A protein surface that mixes aromatic rings with small hydroxyl groups and a few charges poses a matching problem: each side chain of a partner must either cover nonpolar surface or replace the hydrogen bonds that it takes away from water. Here that surface belongs to a TPR repeat-containing protein from Chroococcales, possibly one domain of it, and the partner is a helical minibinder of 91 residues.

Target: MARYEEGAYAFNTENYEKAMRIMLPLAREGDVNAQLSVASMYFSGLGVQQDYRQAIKWYRPGAEQGHPVAQHSLAIALLSLDIIDEAIEYLLEADKQNVTVAQSCLGDIFTGAYNFPKEALEKFDFSFDEALEWYQKAGEGGFPYAYHRLGEISEARGGDSQENEAVALDFYHKAAKQGYVPSQMVLARAYQDGLLGLPIDLEQAQYWFRQAQENN

Starting binder: SFFKEEVEKAEEEVEELKEELKEKLKEKSEEEAEKILEKFEDRAGFFMGELKKIAKKVMKLNFDEKIIELFYFNALPFTLFQLLKNIVKNA

All structures and outcomes here come from computation, not from experiment. Each step mutates the incumbent, meaning the best design so far, and is judged against it. At the outset, the binder's third helix supplies most of the contacts, the second reaches the target around Y145, and the first contributes a phenylalanine near its tip.

We begin with that phenylalanine, which rests against the target's S44 and L46, and make F2W. If the binder is given this mutation, it will likely bind much better. The tryptophan keeps the same partners, and its larger ring may cover them more fully. Contacts also appear elsewhere: the binder's R43 meets the target's Y145, its L70 meets S40, and its N86 hydrogen-bonds to the backbone of G112. Some of the gain may therefore come from the whole binder settling differently. F2W becomes the incumbent.

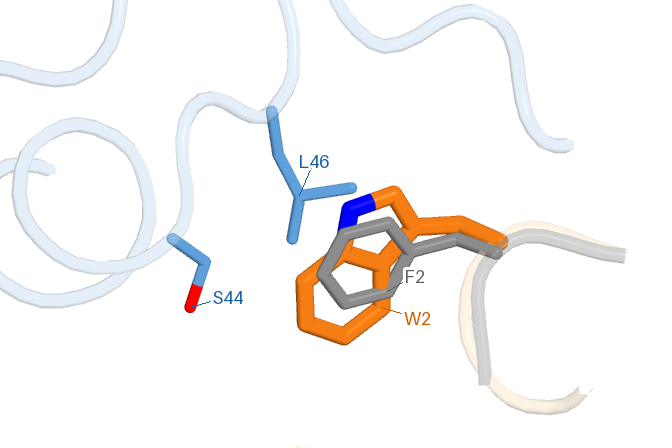
F2W beside the target's S44 and L46, with the old side chain gray, the new one orange and target residues blue. In every panel, a dashed line is a polar contact in that particular model; the text goes by what most predictions agree on, which may be fewer bonds.

L61F changes a loop leucine that only grazes the target's N12. Per the model, it probably lowers affinity sharply. No reliable bound arrangement emerges, and so faint an original contact does not explain why. The mutation is dropped.

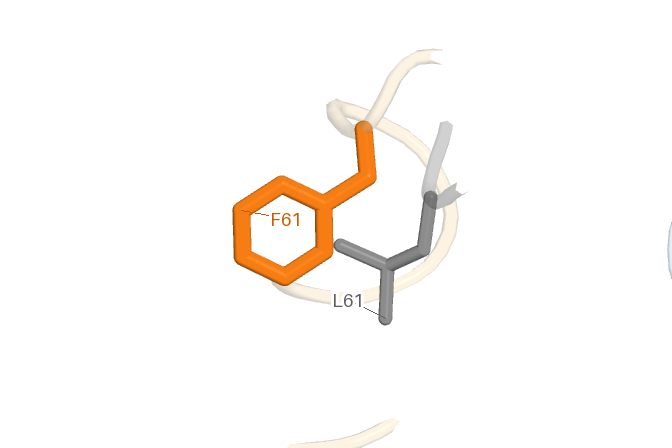
L61F, with no target residue near enough to be drawn.

The next step combines R43F, F46K, F63Y and K66R. In the second helix, R43 lies on the target's Y145 and forms a salt bridge with E152, close to the like-charged R149, while F46 covers F143, P144 and Y180. In the third, F63 sits among the target's Y4, A8, F11 and M23, and K66 touches F11 and hydrogen-bonds to N12. This variant's affinity is estimated to be far below the incumbent's. The model cannot place it with confidence. Losing a salt bridge and putting a charge against rings are both plausible costs, but this step cannot separate them.

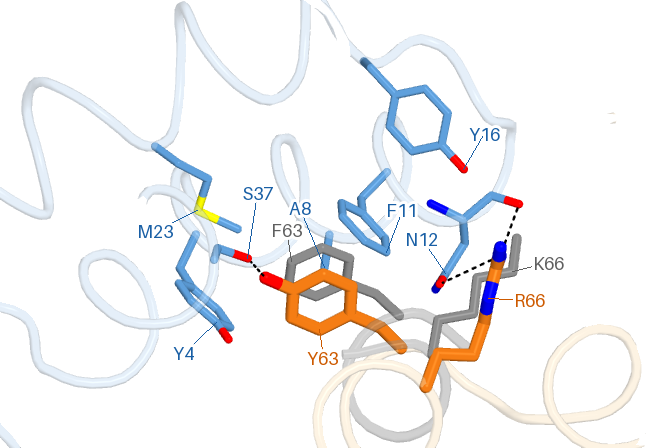
F63Y and K66R with the target's Y4, A8, F11, N12 and M23.

L70V shortens a third-helix leucine that leans on the target's S40. With it, the binder is expected to hold the target much less firmly. Its position on the target becomes uncertain. Valine has less reach than leucine and, being branched next to the backbone, suits a helix less well; either could matter. Leucine stays.

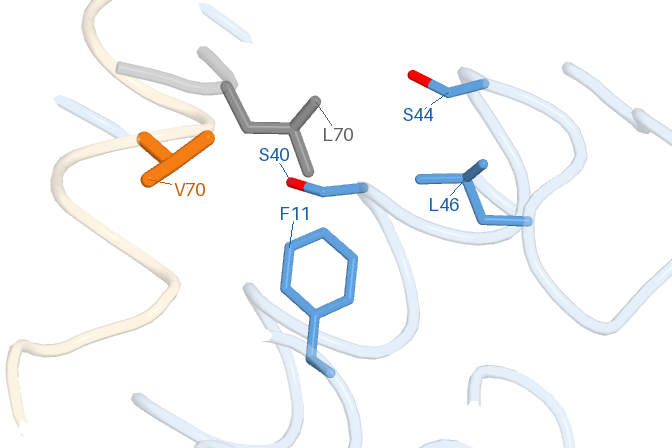
L70V near the target's F11, S40, S44 and L46.

F63Q replaces the ring lodged among the target's Y4, A8, F11 and M23 with an amide. Given this mutation alone, the binder will likely bind much worse. Again there is no dependable complex to inspect. The reasonable inference is that this largely nonpolar pocket needs a hydrophobic occupant, since glutamine offers less surface and is costly to strip of water.

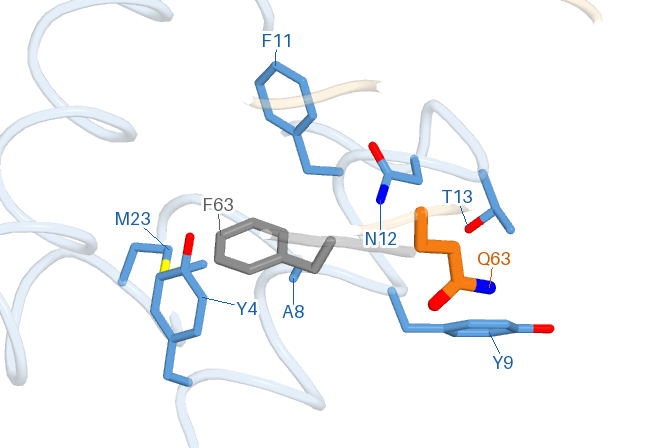
F63Q among the target's Y4, A8, F11 and M23.

F47R alters a second-helix phenylalanine that lies against the target's F143 and Y145. The model suggests a steep fall in affinity. The arginine merely brushes those rings and nearby D108. Arginine can in principle stack on aromatics or pair with aspartate, but here it apparently does neither well enough to replace ring-on-ring packing. F47 is retained.

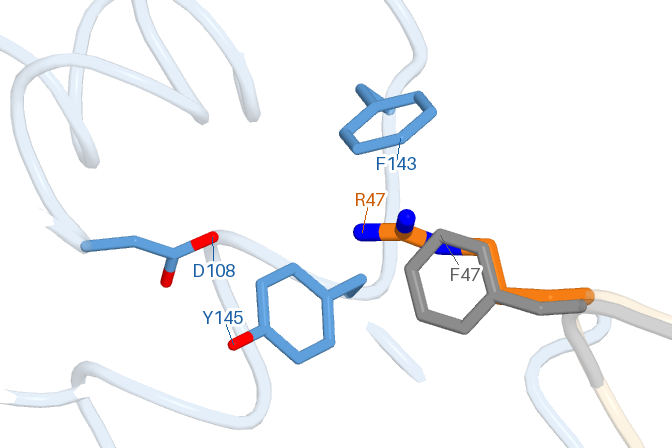
F47R with the target's D108, F143 and Y145.

Now take R43H, F47Q, F63K and K89R together. R43 pairs with the target's E152, F47 and F63 occupy their aromatic patches, and K89, late in the third helix, hydrogen-bonds to N115. The variant's estimated affinity is much lower than the incumbent's. No convincing binding mode is found. Both phenylalanines have already proved sensitive to polar replacements, so they are the likely suspects, and we learn little about R43H or K89R.

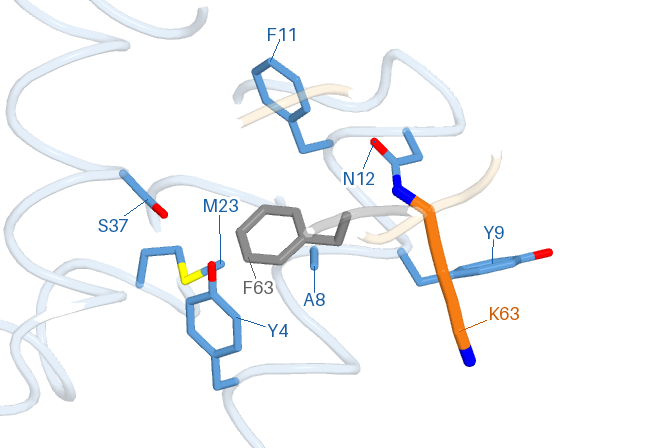
F63K with the target's Y4, A8, F11 and M23.

Another step joins F46H, F47L, Q82V and N86H. The two phenylalanines cover the target's surface around F143. In the third helix, Q82 rests on the target's Y114, and N86 lies along that same loop, hydrogen-bonding to the backbone of G112 and A113. With these mutations, the binder is predicted to hold on far more weakly. The model finds no trustworthy placement. Disturbing ring packing and backbone recognition at once may be too much, though no single mutation can be blamed.

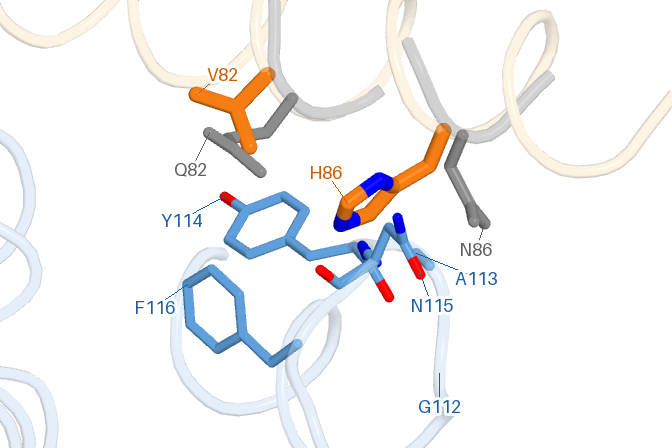
N86H and Q82V, overlaid on the earlier design's pose, beside the target's G112 to F116.

Y72E swaps a third-helix tyrosine, which contacts the target's V101, for an acid. If the binder carries it, binding will likely be worse, though the loss is smaller than in the preceding steps. The glutamate hardly reaches V101. A valine offers nothing to a carboxylate, so the cost is probably the lost nonpolar contact. The incumbent stands.

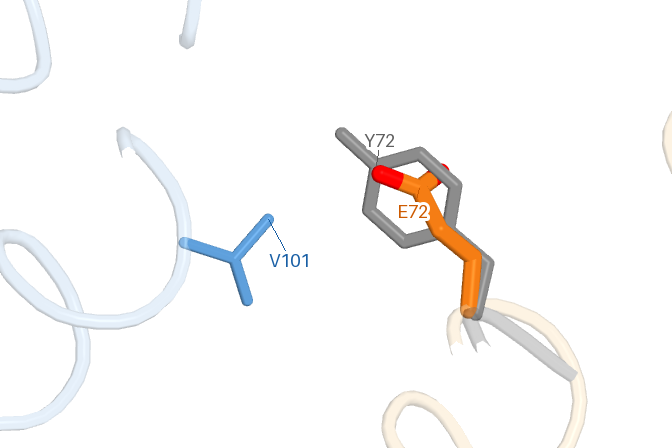
Y72E next to the target's V101.

Consider K4E, F63D, F71N and F78Y. The binder's K4, in the first helix, has no lasting contact, and F63 fills its pocket. Further along the third helix, F71 touches the target's L36, Y59 and V69, and F78 touches I76 and L79. Per the model, the set probably reduces affinity greatly. E4 remains uninvolved and Y78 keeps the old partners. N71 hydrogen-bonds to the target's Y59 and S73, while D63 hydrogen-bonds to N12 but gives up Y4, F11 and M23. The binder's N86 also loses its bond to G112. Given the result for F63Q, the vacated pocket is the likeliest cause, and the new hydrogen bonds do not appear to compensate.

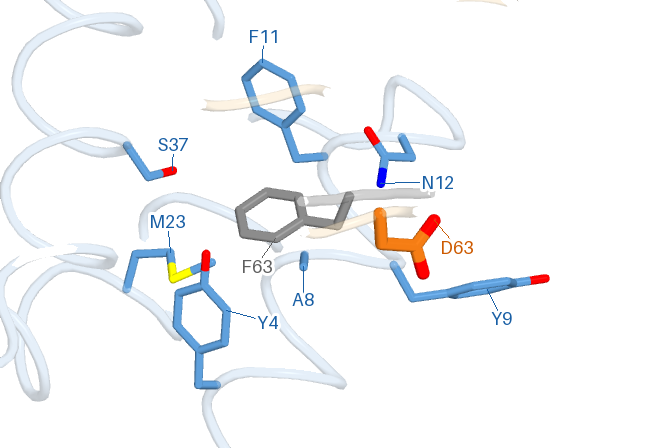
F63D with the target's Y4, A8, F11, N12 and M23.

K39D, R43W, L61S and N86A come as a group. K39, in the second helix, and L61 only skim the target's E152 and N12, respectively, whereas R43 makes the salt bridge and N86 grips the loop backbone. The variant's affinity is estimated to fall well short of the incumbent's. Its bound position is unresolved. Exchanging positive charges for an acid and a ring near E152 could hurt, as could removing the asparagine's amide, but these effects are not isolated.

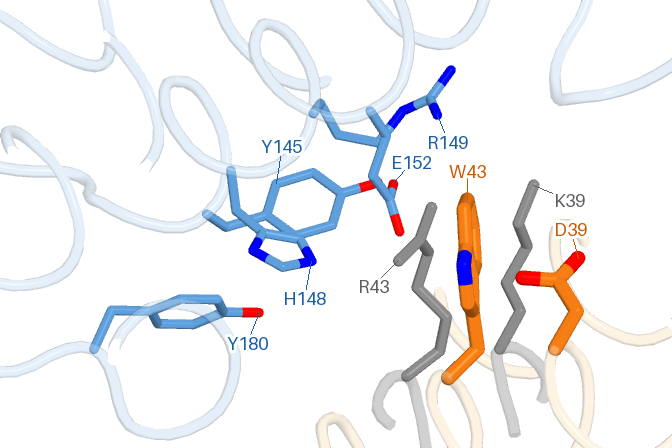
R43W and K39D near the target's Y145, H148, R149, E152 and Y180.

T79Y enlarges a third-helix threonine that hydrogen-bonds to the target's Y114. With it, the binder is expected to hold the target more firmly. The tyrosine gives up that bond but reaches the target's H72, I76 and C105, and hydrogen-bonds to H72 and the backbone of V101. The binder's K85 and N86 gain bonds with N115, while N86 loses one to A113. Tyrosine seems to fill space that threonine cannot, while finding partners for its hydroxyl. This design, carrying F2W and T79Y, is the new incumbent.

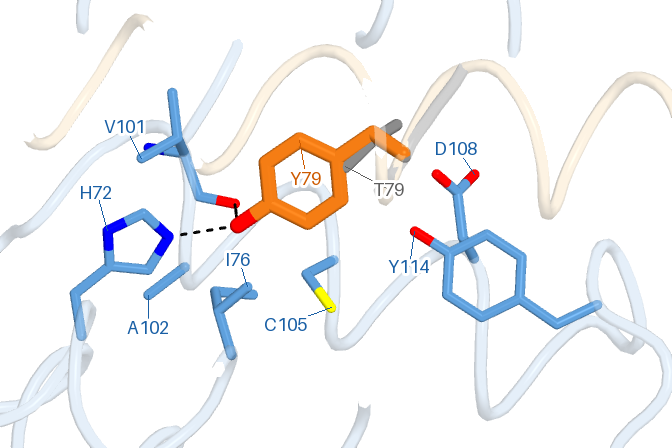
T79Y among the target's H72, I76, V101, C105 and Y114.

F46R changes a ring that now touches the target's F143, P144, Y145 and Y180. Given this mutation, the binder will likely bind far worse. Arginine keeps only Y180, and the binder's neighboring F47 loses both F143 and Y145. The two phenylalanines appear to work as a unit, with one helping to seat the other. The mutation is not kept.

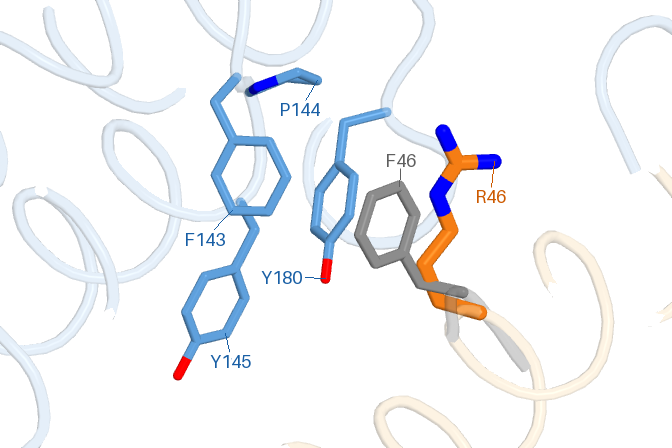
F46R with the target's F143, P144, Y145 and Y180.

F46V puts a small hydrophobic residue in place of that same ring. According to the model, it probably causes a large drop in affinity. Valine touches the target's Y180 and P182, but the contacts with F143, P144 and Y145 vanish, and F47 again comes away. Taken with F46R, this suggests that neither length nor hydrophobicity is enough without a broad, flat ring. F46 remains.

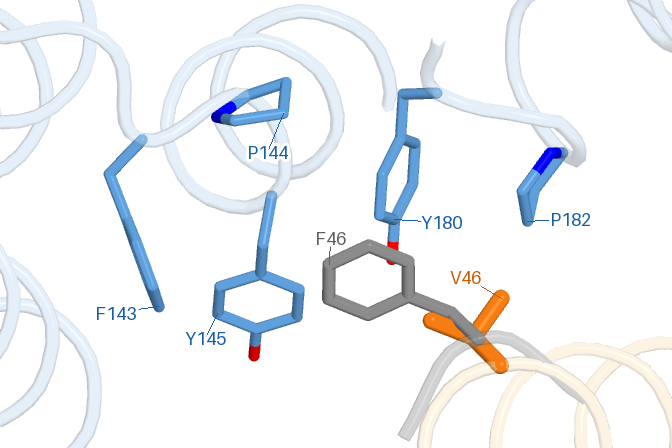
F46V with the target's F143, P144, Y145, Y180 and P182.

Next come W2F, D64N, F71D and P77L. W2 rests on the target's S44 and L46. In the third helix, D64 hydrogen-bonds to the target's Y4, F71 now lies against S40, Y59 and V69, and P77 makes no stable contact. The variant's affinity is estimated to exceed the incumbent's. F2 and N64 keep the existing contacts, while D71 hydrogen-bonds to the target's S40, Y59 and S73, a cluster of hydroxyls well suited to a carboxylate. L77 stays off the target, but removing a proline may regularize the helix, and the binder's I67, A75 and L76 gain contacts with S40, I76 and F143, respectively. All four mutations are kept, though none can take the credit alone, and the step does not show that reversing F2W helps.

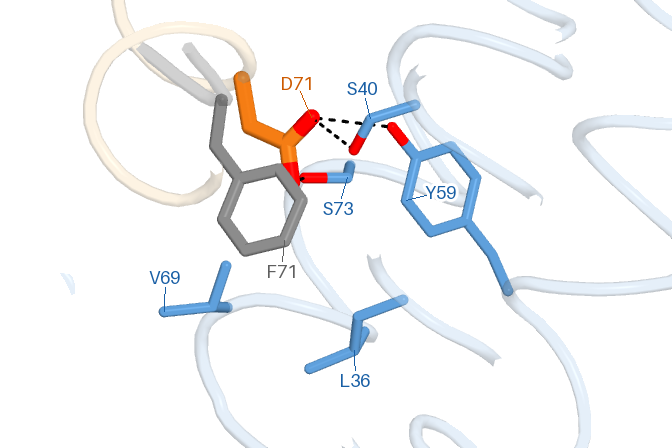
F71D among the target's L36, S40, Y59, V69 and S73.

This design is the best overall. It differs from the start by D64N, F71D, P77L and T79Y, has a confidently modelled interface, and is predicted to bind much more strongly.

Final binder: SFFKEEVEKAEEEVEELKEELKEKLKEKSEEEAEKILEKFEDRAGFFMGELKKIAKKVMKLNFNEKIIELDYFNALLFYLFQLLKNIVKNA

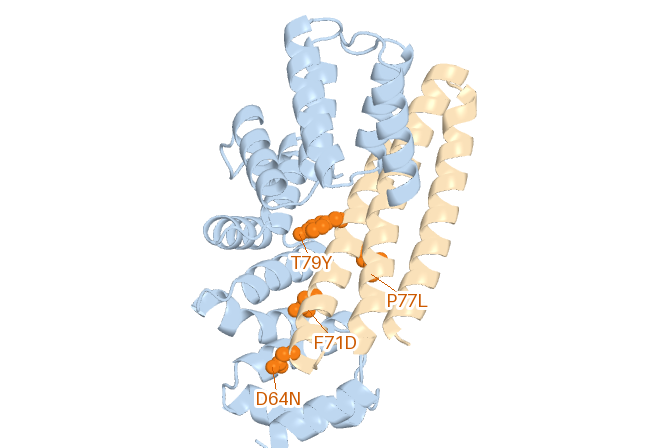
The final complex, with the target pale blue, the binder pale orange and side chains that differ from the start as orange spheres.

What, then, does this target want? The predictions favor two aromatic anchors on the binder: F63 in the pocket formed by the target's Y4, A8, F11 and M23, and the F46 and F47 pair on the patch around F143, Y145 and Y180. Between them, they favor tyrosine at binder position 79 to combine packing with hydrogen bonding, leucine at 70, and a ring over an acid at 72. At position 2, tryptophan wins the only isolated comparison, although the best design has phenylalanine.

Polar groups appear to belong where the target supplies partners: the binder's D71 among the hydroxyls, R43 opposite E152, and N86 along the loop from G112 to N115. These preferences, like that for leucine over proline at 77, are less certain because they rest on combined mutations. Above all, the predictions argue against making the aromatic anchors polar or charged, shrinking positions 46 or 70 to valine, or placing phenylalanine at loop position 61.